The target is a dinitrogenase iron-molybdenum cofactor biosynthesis domain-containing protein from FCB group bacteria, or one domain of it: MQKFKVAFATDNGKTFMSRHFGDAEYYYIYEIDNKNAEFIKKISNTTEEEEDVHADPKKAKGISNLLLEENVSVVVSKIFGPNIKRIKKKFVCIVVKDEELDTGIRKVCESIGKIYEEWEKGEDRKHLSF

The starting binder is a nanobody: EVQLVESGGGLVQPGGSLTLSCAASGFISSDLITAWYRQAPGKKRELVAGILGTFIIRYMDSVKGRFTISRDNAKNSVYLQMNSLRAEDTAVYYCATTDDYDFDSDFDDDRALWGQGTLVTVSS

Predicted structure:
Amino acid sequence: MQKFKVAFATDNGKTFMSRHFGDAEYYYIYEIDNKNAEFIKKISNTTEEEEDVHADPKKAKGISNLLLEENVSVVVSKIFGPNIKRIKKKFVCIVVKDEELDTGIRKVCESIGKIYEEWEKGEDRKHLSF
Amino acid sequence: EVQLVESGGGLVQPGGSLTLSCAASGFISSDLITAWYRQAPGKKRELVAGILGTFIIRYMDSVKGRFTISRDNAKNSVYLQMNSLRAEDTAVYYCATTDDYDFDSDFDDDRALWGQGTLVTVSS
Repeated sequence: MQKFKVAFATDNGKTFMSRHFGDAEYYYIYEIDNKNAEFIKKISNTTEEEEDVHADPKKAKGISNLLLEENVSVVVSKIFGPNIKRIKKKFVCIVVKDEELDTGIRKVCESIGKIYEEWEKGEDRKHLSF
Repeated sequence: EVQLVESGGGLVQPGGSLTLSCAASGFISSDLITAWYRQAPGKKRELVAGILGTFIIRYMDSVKGRFTISRDNAKNSVYLQMNSLRAEDTAVYYCATTDDYDFDSDFDDDRALWGQGTLVTVSS
């Protein structure tokens, strides 16, 4: 059974924010398979420099390292911005249009097979849209 | 008004099992977290497990692999299956609902709807 650690970019754990992935206040990490999504932990965005927020390669790189340390393979956000070109080399990137995190979590759970196929492509992977 | 009623507590030997039930007297929105908390004498109330909908789940570390939370919407109930019980699991177990999506253990008591509790005693 395929299982992934998935990070959701959010400011409140309930809804997606309308800013770039790297600018979220938090990243909620779930371990997700085709049956369940288990909450693992909340990570604060410790690269919290106030004026240097959107599309900053240093900030996105810092967050990517924190998520890699947590063994995250999949990242989910409404918006990734231009840093998606770098992020998709490390993660399966999923773009959602939904407002609610639980809807995004359900979609990941339902699409584990497709996510695994994209993960296996390595650096040739493209983002997914749900 | 929705009421939560816990049941299934009791005395059990270490290594034993119990199933707790939390029955709601009315509709509980799938947008609300239903969670089990426990409080041992002289200790703070702590989150044991929570569920949002039927599949989004949180466990405290000390119960992972031993406890399983589930929801049966047809029965308007949430269950906590407790296996491999230890003396440290002795507590009053409370069912609660909340719209606070932070699964951390610090629910605001003023925003949560709480049941009355069911006692679990793990002793030889």

The site spans target strands, loops and a helix. The binder's CDR2 loop forms backbone hydrogen bonds with target Ala37 and Phe39 and sets side chains against the helix around target Ile105. Its CDR3 loop reaches target Gly13, Lys14, Phe39 and Lys42. Numbering is sequential along each chain, and both chains have an Asp102. All structures and binding effects here are computed predictions, not measurements.

## Mutant 1

Q: What happens with serine in place of binder Asp100 and proline in place of Asp104, both in CDR3?

A: Predicted affinity rises sharply, and this becomes the baseline. Asp104 only grazes target Phe39, and neither Asp100 nor the new residues hold a steady contact. Binder Phe55 gains contact with target Asn36, which hardly explains so large a rise. Proline may stiffen the loop, or shedding negative charge may help.

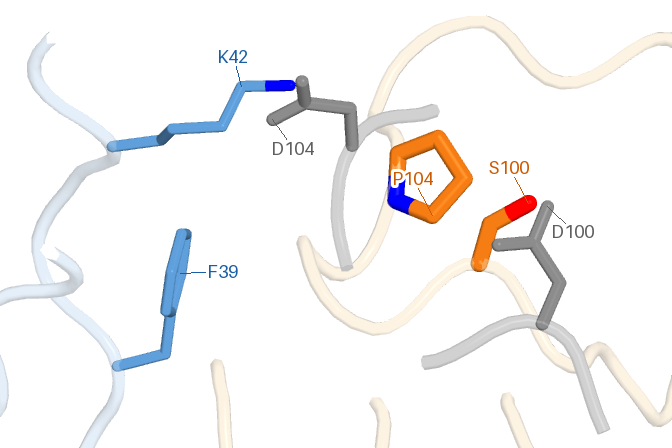
Serine and proline in place of binder Asp100 and Asp104, with target Phe39 and Lys42 (old side chains gray, new orange, target blue). Throughout, dashed lines are the polar contacts of just the one model drawn; the text counts only contacts that most of the models share.

## Mutant 2

Q: What about tyrosine in place of binder Phe55 in CDR2 and asparagine in place of Tyr101 in CDR3?

A: Predicted affinity falls steeply, and no reliable pose emerges. In the baseline, Phe55 lies against target Asn36, Ala37, Ile105, Arg106 and Cys109, while Tyr101 covers target Gly13 and Lys14. An added hydroxyl may suit the largely nonpolar helix patch poorly, though either substitution could be responsible.

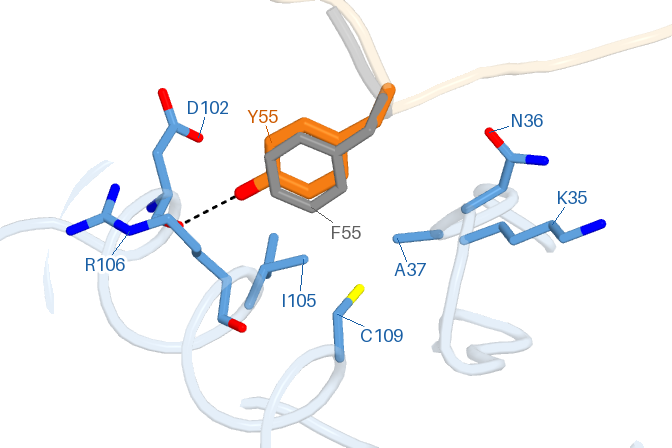
Tyrosine in place of binder Phe55, with target Ala37, Ile105, Arg106 and Cys109.

## Mutant 3

Q: How does the binder fare with valine in place of Thr34 in CDR1 and lysine in place of Gly53 in CDR2?

A: Its predicted affinity rises, and both substitutions join the baseline. Unlike glycine, Lys53 reaches target Asp102, resting against it and forming a salt bridge. Binder Phe55 loses some packing with target Asn36 and Ala37. The charge pair plausibly explains the gain, although position 34, without steady target contact before or after, could act indirectly.

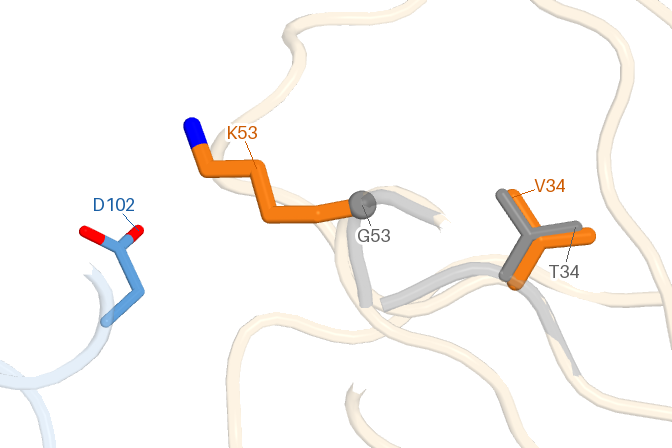
Lysine and valine in place of binder Gly53 and Thr34, with target Asp102.

## Mutant 4

Q: What follows from methionine in place of binder Phe55 and leucine in place of its neighbour Ile56?

A: Predicted affinity falls a long way, and the binder cannot be placed confidently. Baseline Ile56 nestles against target Tyr30, Asp102 and Ile105, beside Phe55 on the helix. Both replacements are hydrophobic, which suggests that shape matters too.

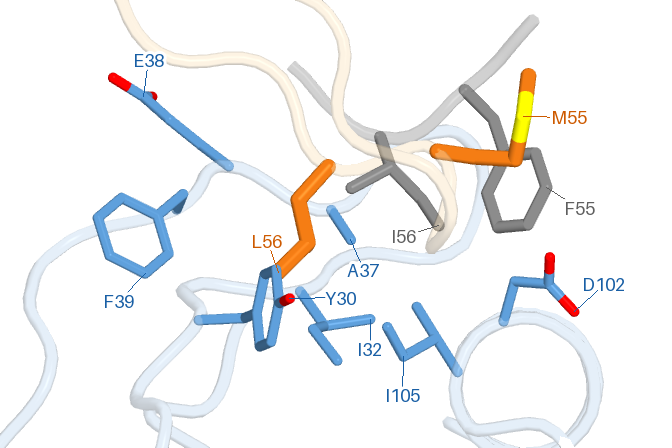
Methionine and leucine in place of binder Phe55 and Ile56, overlaid on the baseline pose with target Tyr30, Ala37 and Ile105.

## Mutant 5

Q: What if the binder has valine in place of Ile57 in CDR2 and alanine in place of Asp102 in CDR3?

A: Predicted affinity falls sharply. Val57 keeps the backbone hydrogen bonds to target Ala37 and Phe39 and adds contact with Glu38. Ala102 gives up the salt bridge to target Lys42 and contact with Phe39. Binder Phe103 also leaves Phe39 as binder Pro104 moves in, so the aspartate may help position CDR3.

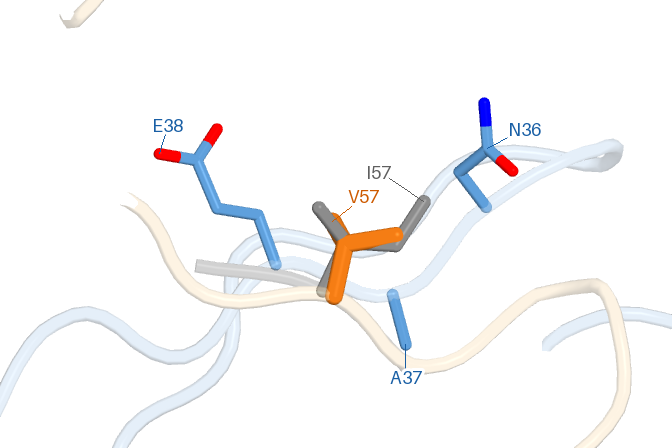
Valine in place of binder Ile57, with target Asn36, Ala37 and Glu38.

## Mutant 6

Q: And histidine in place of binder Ile57, with threonine in place of Tyr101?

A: Predicted affinity falls. His57 retains the backbone bonds and meets target Asn36. Thr101 still contacts target Gly13 and Lys14 and adds a hydrogen bond to Tyr28. These contacts do not explain the decline.

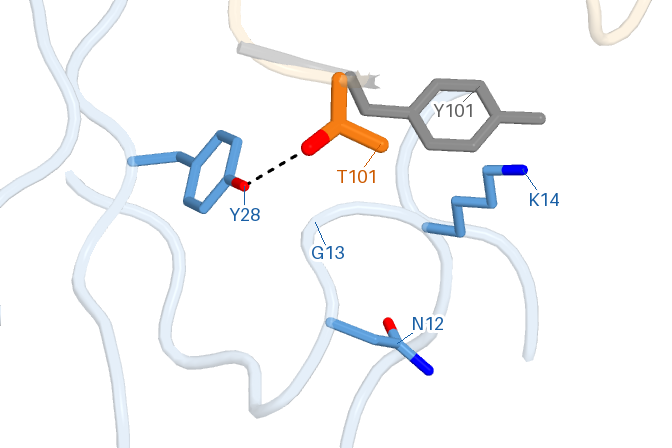
Threonine in place of binder Tyr101, with target Gly13, Lys14 and Tyr28.

## Mutant 7

Q: What comes of histidine in place of binder Tyr101 and alanine in place of Asp102?

A: The result is a fall in predicted affinity. His101 makes a backbone hydrogen bond to target Lys14 but leaves Gly13. Ala102 cannot pair with target Lys42, and both it and binder Phe103 lose target Phe39. These losses probably outweigh the new bond.

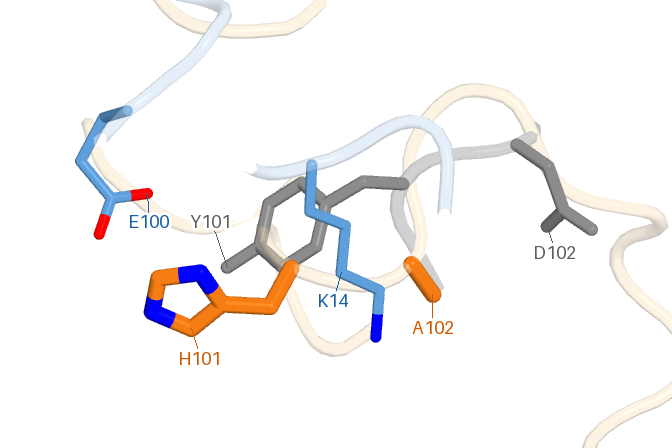
Histidine and alanine in place of binder Tyr101 and Asp102, with target Lys14 and Glu100 and the old binder overlaid on the new pose.

## Mutant 8

Q: How about valine in place of binder Ile56 and arginine in place of Asp102?

A: Predicted affinity falls heavily, leaving the pose uncertain. Valine offers less surface to target Tyr30 and Ile105, while arginine reverses the charge facing target Lys42. Either could be costly.

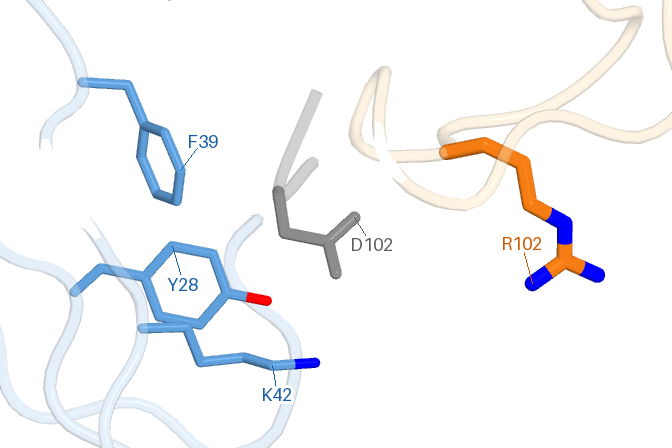
Arginine in place of binder Asp102, overlaid on the baseline pose with target Tyr28, Phe39 and Lys42.

## Mutant 9

Q: What do glutamine in place of binder Tyr101 and tyrosine in place of Asp102 do?

A: Together they lower predicted affinity. Gln101 holds target Lys14 but not Gly13. Tyr102 merely brushes target Asn12 and Tyr28, apparently a poor exchange for the aspartate's salt bridge and packing.

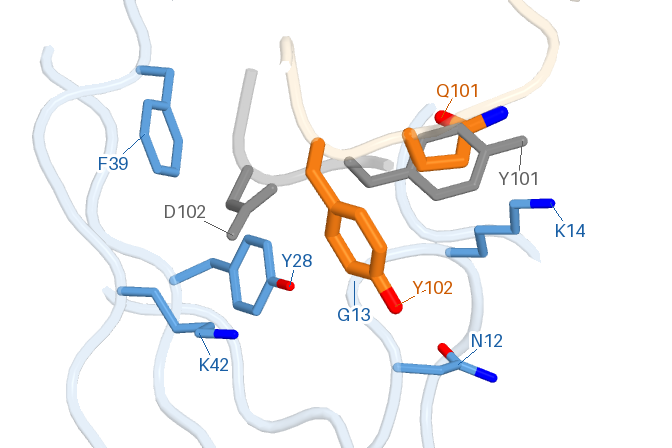
Glutamine and tyrosine in place of binder Tyr101 and Asp102, with target Lys14, Tyr28, Phe39 and Lys42.

## Mutant 10

Q: What happens with valine in place of binder Ile57 and serine in place of Tyr101?

A: Predicted affinity falls. Val57 preserves the backbone pairing and meets target Glu38. Ser101 keeps target Gly13 and Lys14 and adds hydrogen bonds to Tyr28 and the Asn12 backbone. The contacts give no clear cause, though new hydrogen bonds may not repay the cost of displacing water.

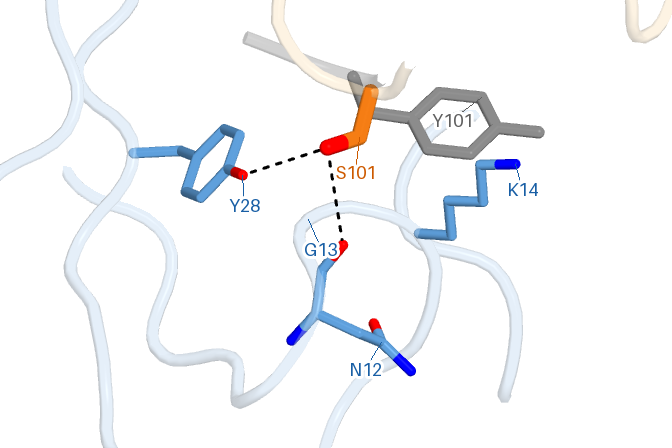
Serine in place of binder Tyr101, with target Asn12, Gly13, Lys14 and Tyr28.

## Mutant 11

Q: What about leucine in place of binder Arg58 in CDR2 and tryptophan in place of Asp102?

A: Here predicted affinity falls. Leu58 rests on target Phe39, as arginine does. Trp102 only skims target Tyr30 and forfeits Phe39 and Lys42, making it the likelier cause.

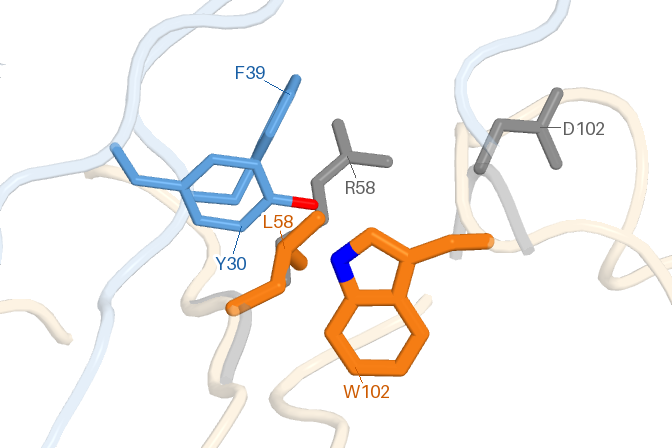
Leucine and tryptophan in place of binder Arg58 and Asp102, with target Tyr30 and Phe39 and the old binder overlaid on the new pose.

## Mutant 12

Q: How does the binder respond to asparagine in place of Thr54 in CDR2 and glutamine in place of Tyr101?

A: Its predicted affinity falls steeply. Either residue at position 54 just grazes target Asn36. Gln101 loses target Gly13, and binder Asp102 slips off target Phe39. Such modest changes leave the size of the fall unexplained.

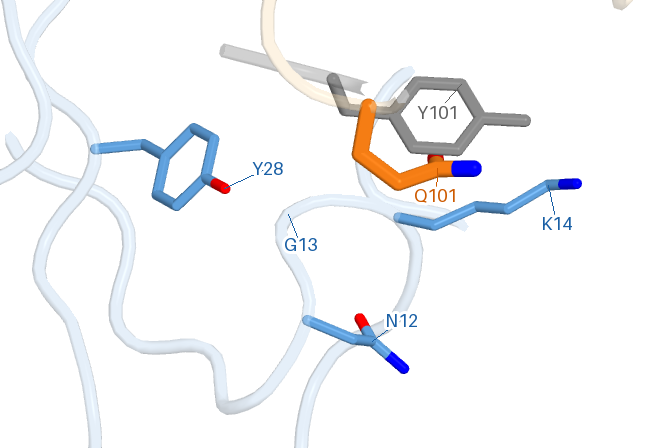
Glutamine in place of binder Tyr101, with target Asn12, Gly13, Lys14 and Tyr28.

## Mutant 13

Q: And glutamate in place of binder Phe55, with phenylalanine in place of Asp102?

A: There is a large fall in predicted affinity, with no dependable pose. Glutamate would bring charge against nonpolar target Ile105 and Cys109, while phenylalanine removes the charge that pairs with target Lys42. Both may hurt.

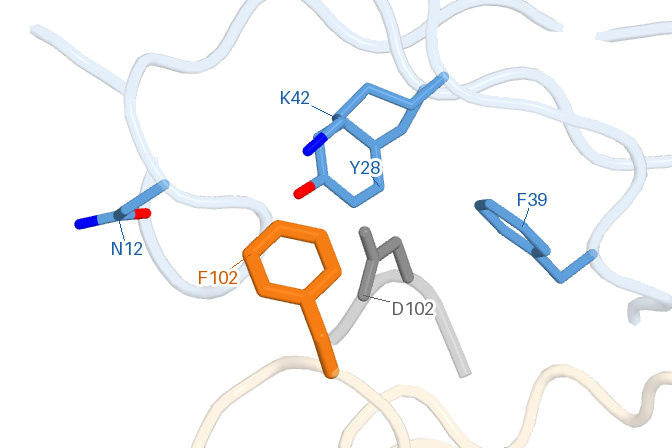
Phenylalanine in place of binder Asp102, overlaid on the baseline pose with target Tyr28, Phe39 and Lys42.

## Mutant 14

Q: What follows from leucine in place of binder Phe55 and tryptophan in place of Ile57?

A: Predicted affinity falls far below the baseline, and the binder's placement is unresolved. Leucine may cover the target helix less well than a flat ring, or bulky tryptophan may disturb the backbone pairing.

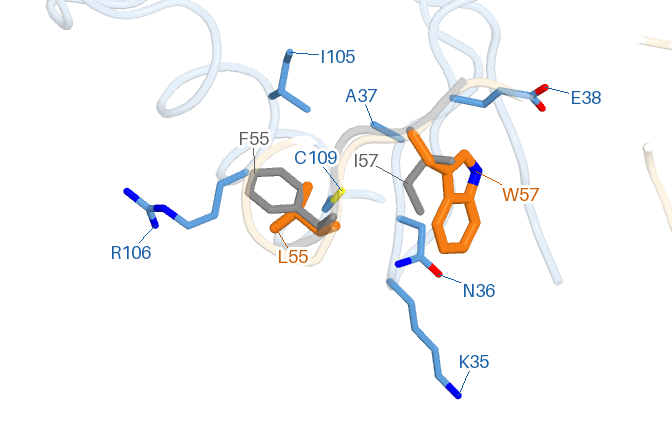
Leucine and tryptophan in place of binder Phe55 and Ile57, with target Ala37, Glu38, Ile105 and Cys109.

## Mutant 15

Q: What if the binder carries lysine in place of Asp31 in CDR1 and tyrosine in place of Ile56?

A: Predicted affinity falls sharply, and no convincing complex forms. Baseline Asp31 sits near the like charge of target Asp102 but also makes a salt bridge with target Lys14, so lysine may trade one repulsion for another. Tyrosine may be too large for the space Ile56 fills.

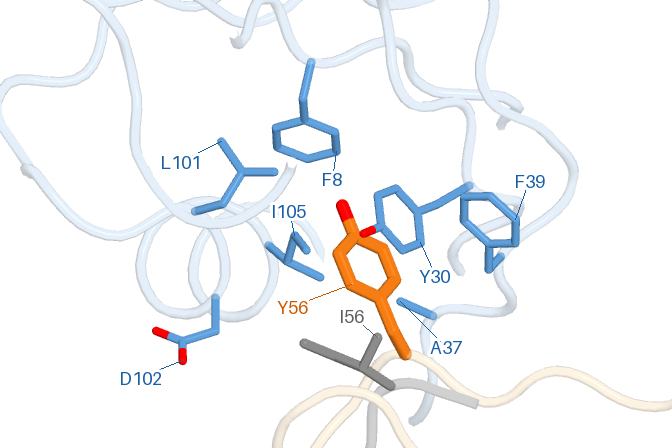
Tyrosine in place of binder Ile56, overlaid on the baseline pose with target Tyr30, Asp102 and Ile105.

## Mutant 16

Q: What comes of aspartate in place of binder Tyr59 in CDR2 and arginine in place of Phe103 in CDR3?

A: Predicted affinity falls greatly, and the pose is in doubt. Baseline Tyr59 lightly contacts target Glu38, which could repel an aspartate. Phe103 lies against target Phe39, an aromatic pairing that arginine may not replace.

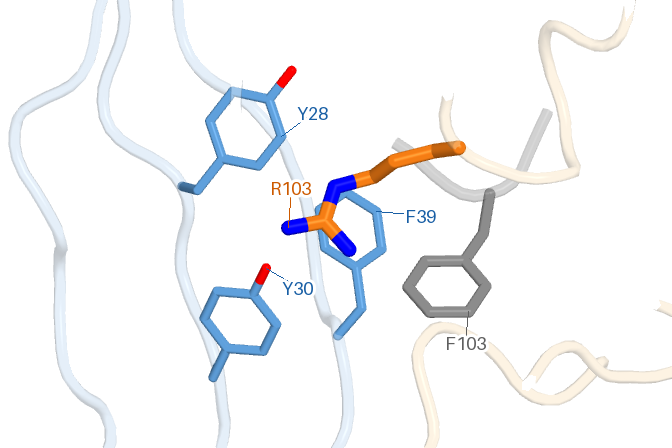
Arginine in place of binder Phe103, overlaid on the baseline pose with target Tyr28, Tyr30 and Phe39.

## Mutant 17

Q: How about serine in place of binder Tyr101 and alanine in place of Asp102?

A: Predicted affinity falls. Ser101 only brushes target Asn12 and Lys14, and Ala102 loses the salt bridge. Binder Pro104 takes over from Phe103 against target Phe39, apparently without making up the difference.

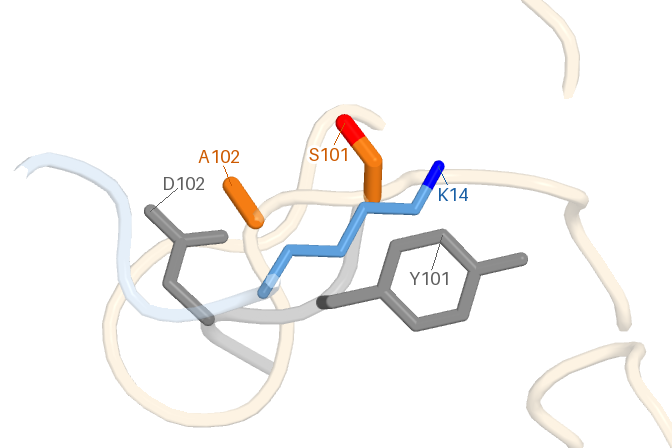
Serine and alanine in place of binder Tyr101 and Asp102, with target Lys14 and the old binder overlaid on the new pose.

## Mutant 18

Q: What do glycine in place of binder Tyr101 and alanine in place of Asp102 do?

A: With this pair, predicted affinity falls. Gly101 scarcely reaches target Lys14, Ala102 has no lasting contact, and binder Phe103 leaves target Phe39. Binder Pro104 settles against target Tyr28 and Phe39, which seems not to offset the missing ring and charge.

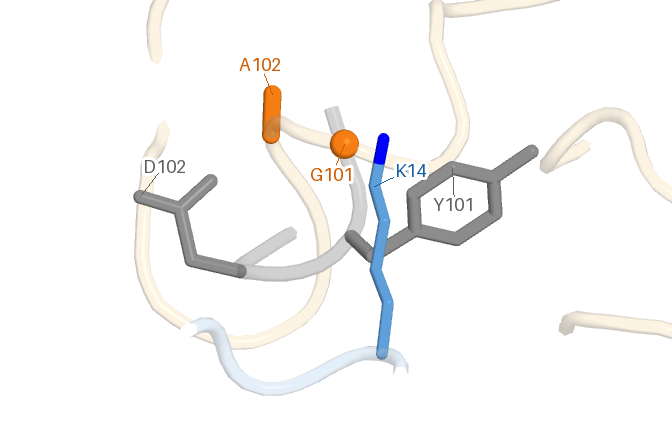
Glycine and alanine in place of binder Tyr101 and Asp102, with target Lys14 and the old binder overlaid on the new pose.

## What the predictions favor

Mutant 3 is the best design overall, carrying Val34, Lys53, Ser100 and Pro104. Its predicted affinity is far above that of the starting binder, and its interface is modelled with confidence.

Its sequence is: EVQLVESGGGLVQPGGSLTLSCAASGFISSDLIVAWYRQAPGKKRELVAGILKTFIIRYMDSVKGRFTISRDNAKNSVYLQMNSLRAEDTAVYYCATTDSYDFPSDFDDDRALWGQGTLVTVSS

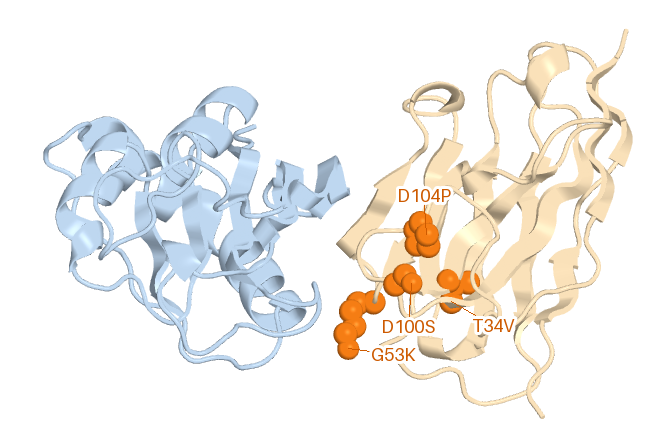
The final complex, with the target pale blue, the binder pale orange and side chains that differ from the start as orange spheres.

Because every mutant pairs two substitutions, individual roles remain inferences. In CDR2, the predictions favor phenylalanine at 55 and isoleucine at 56 against the target helix, with the backbones of Phe55 and Ile57 bonded to the target strand. In CDR3, they favor tyrosine at 101 over target Gly13 and Lys14, aspartate at 102 beside target Lys42, and phenylalanine at 103 on target Phe39, flanked by serine and proline rather than aspartates at 100 and 104.

Around this core, the favored design matches charges: binder Lys53 with target Asp102, binder Asp31 with target Lys14, and binder framework Lys64 with target Glu38. The predictions argue against reshaping the hydrophobic CDR2 residues or making them polar, removing or reversing the charge of binder Asp102, and exchanging binder Tyr101 for a smaller residue, even one that adds hydrogen bonds.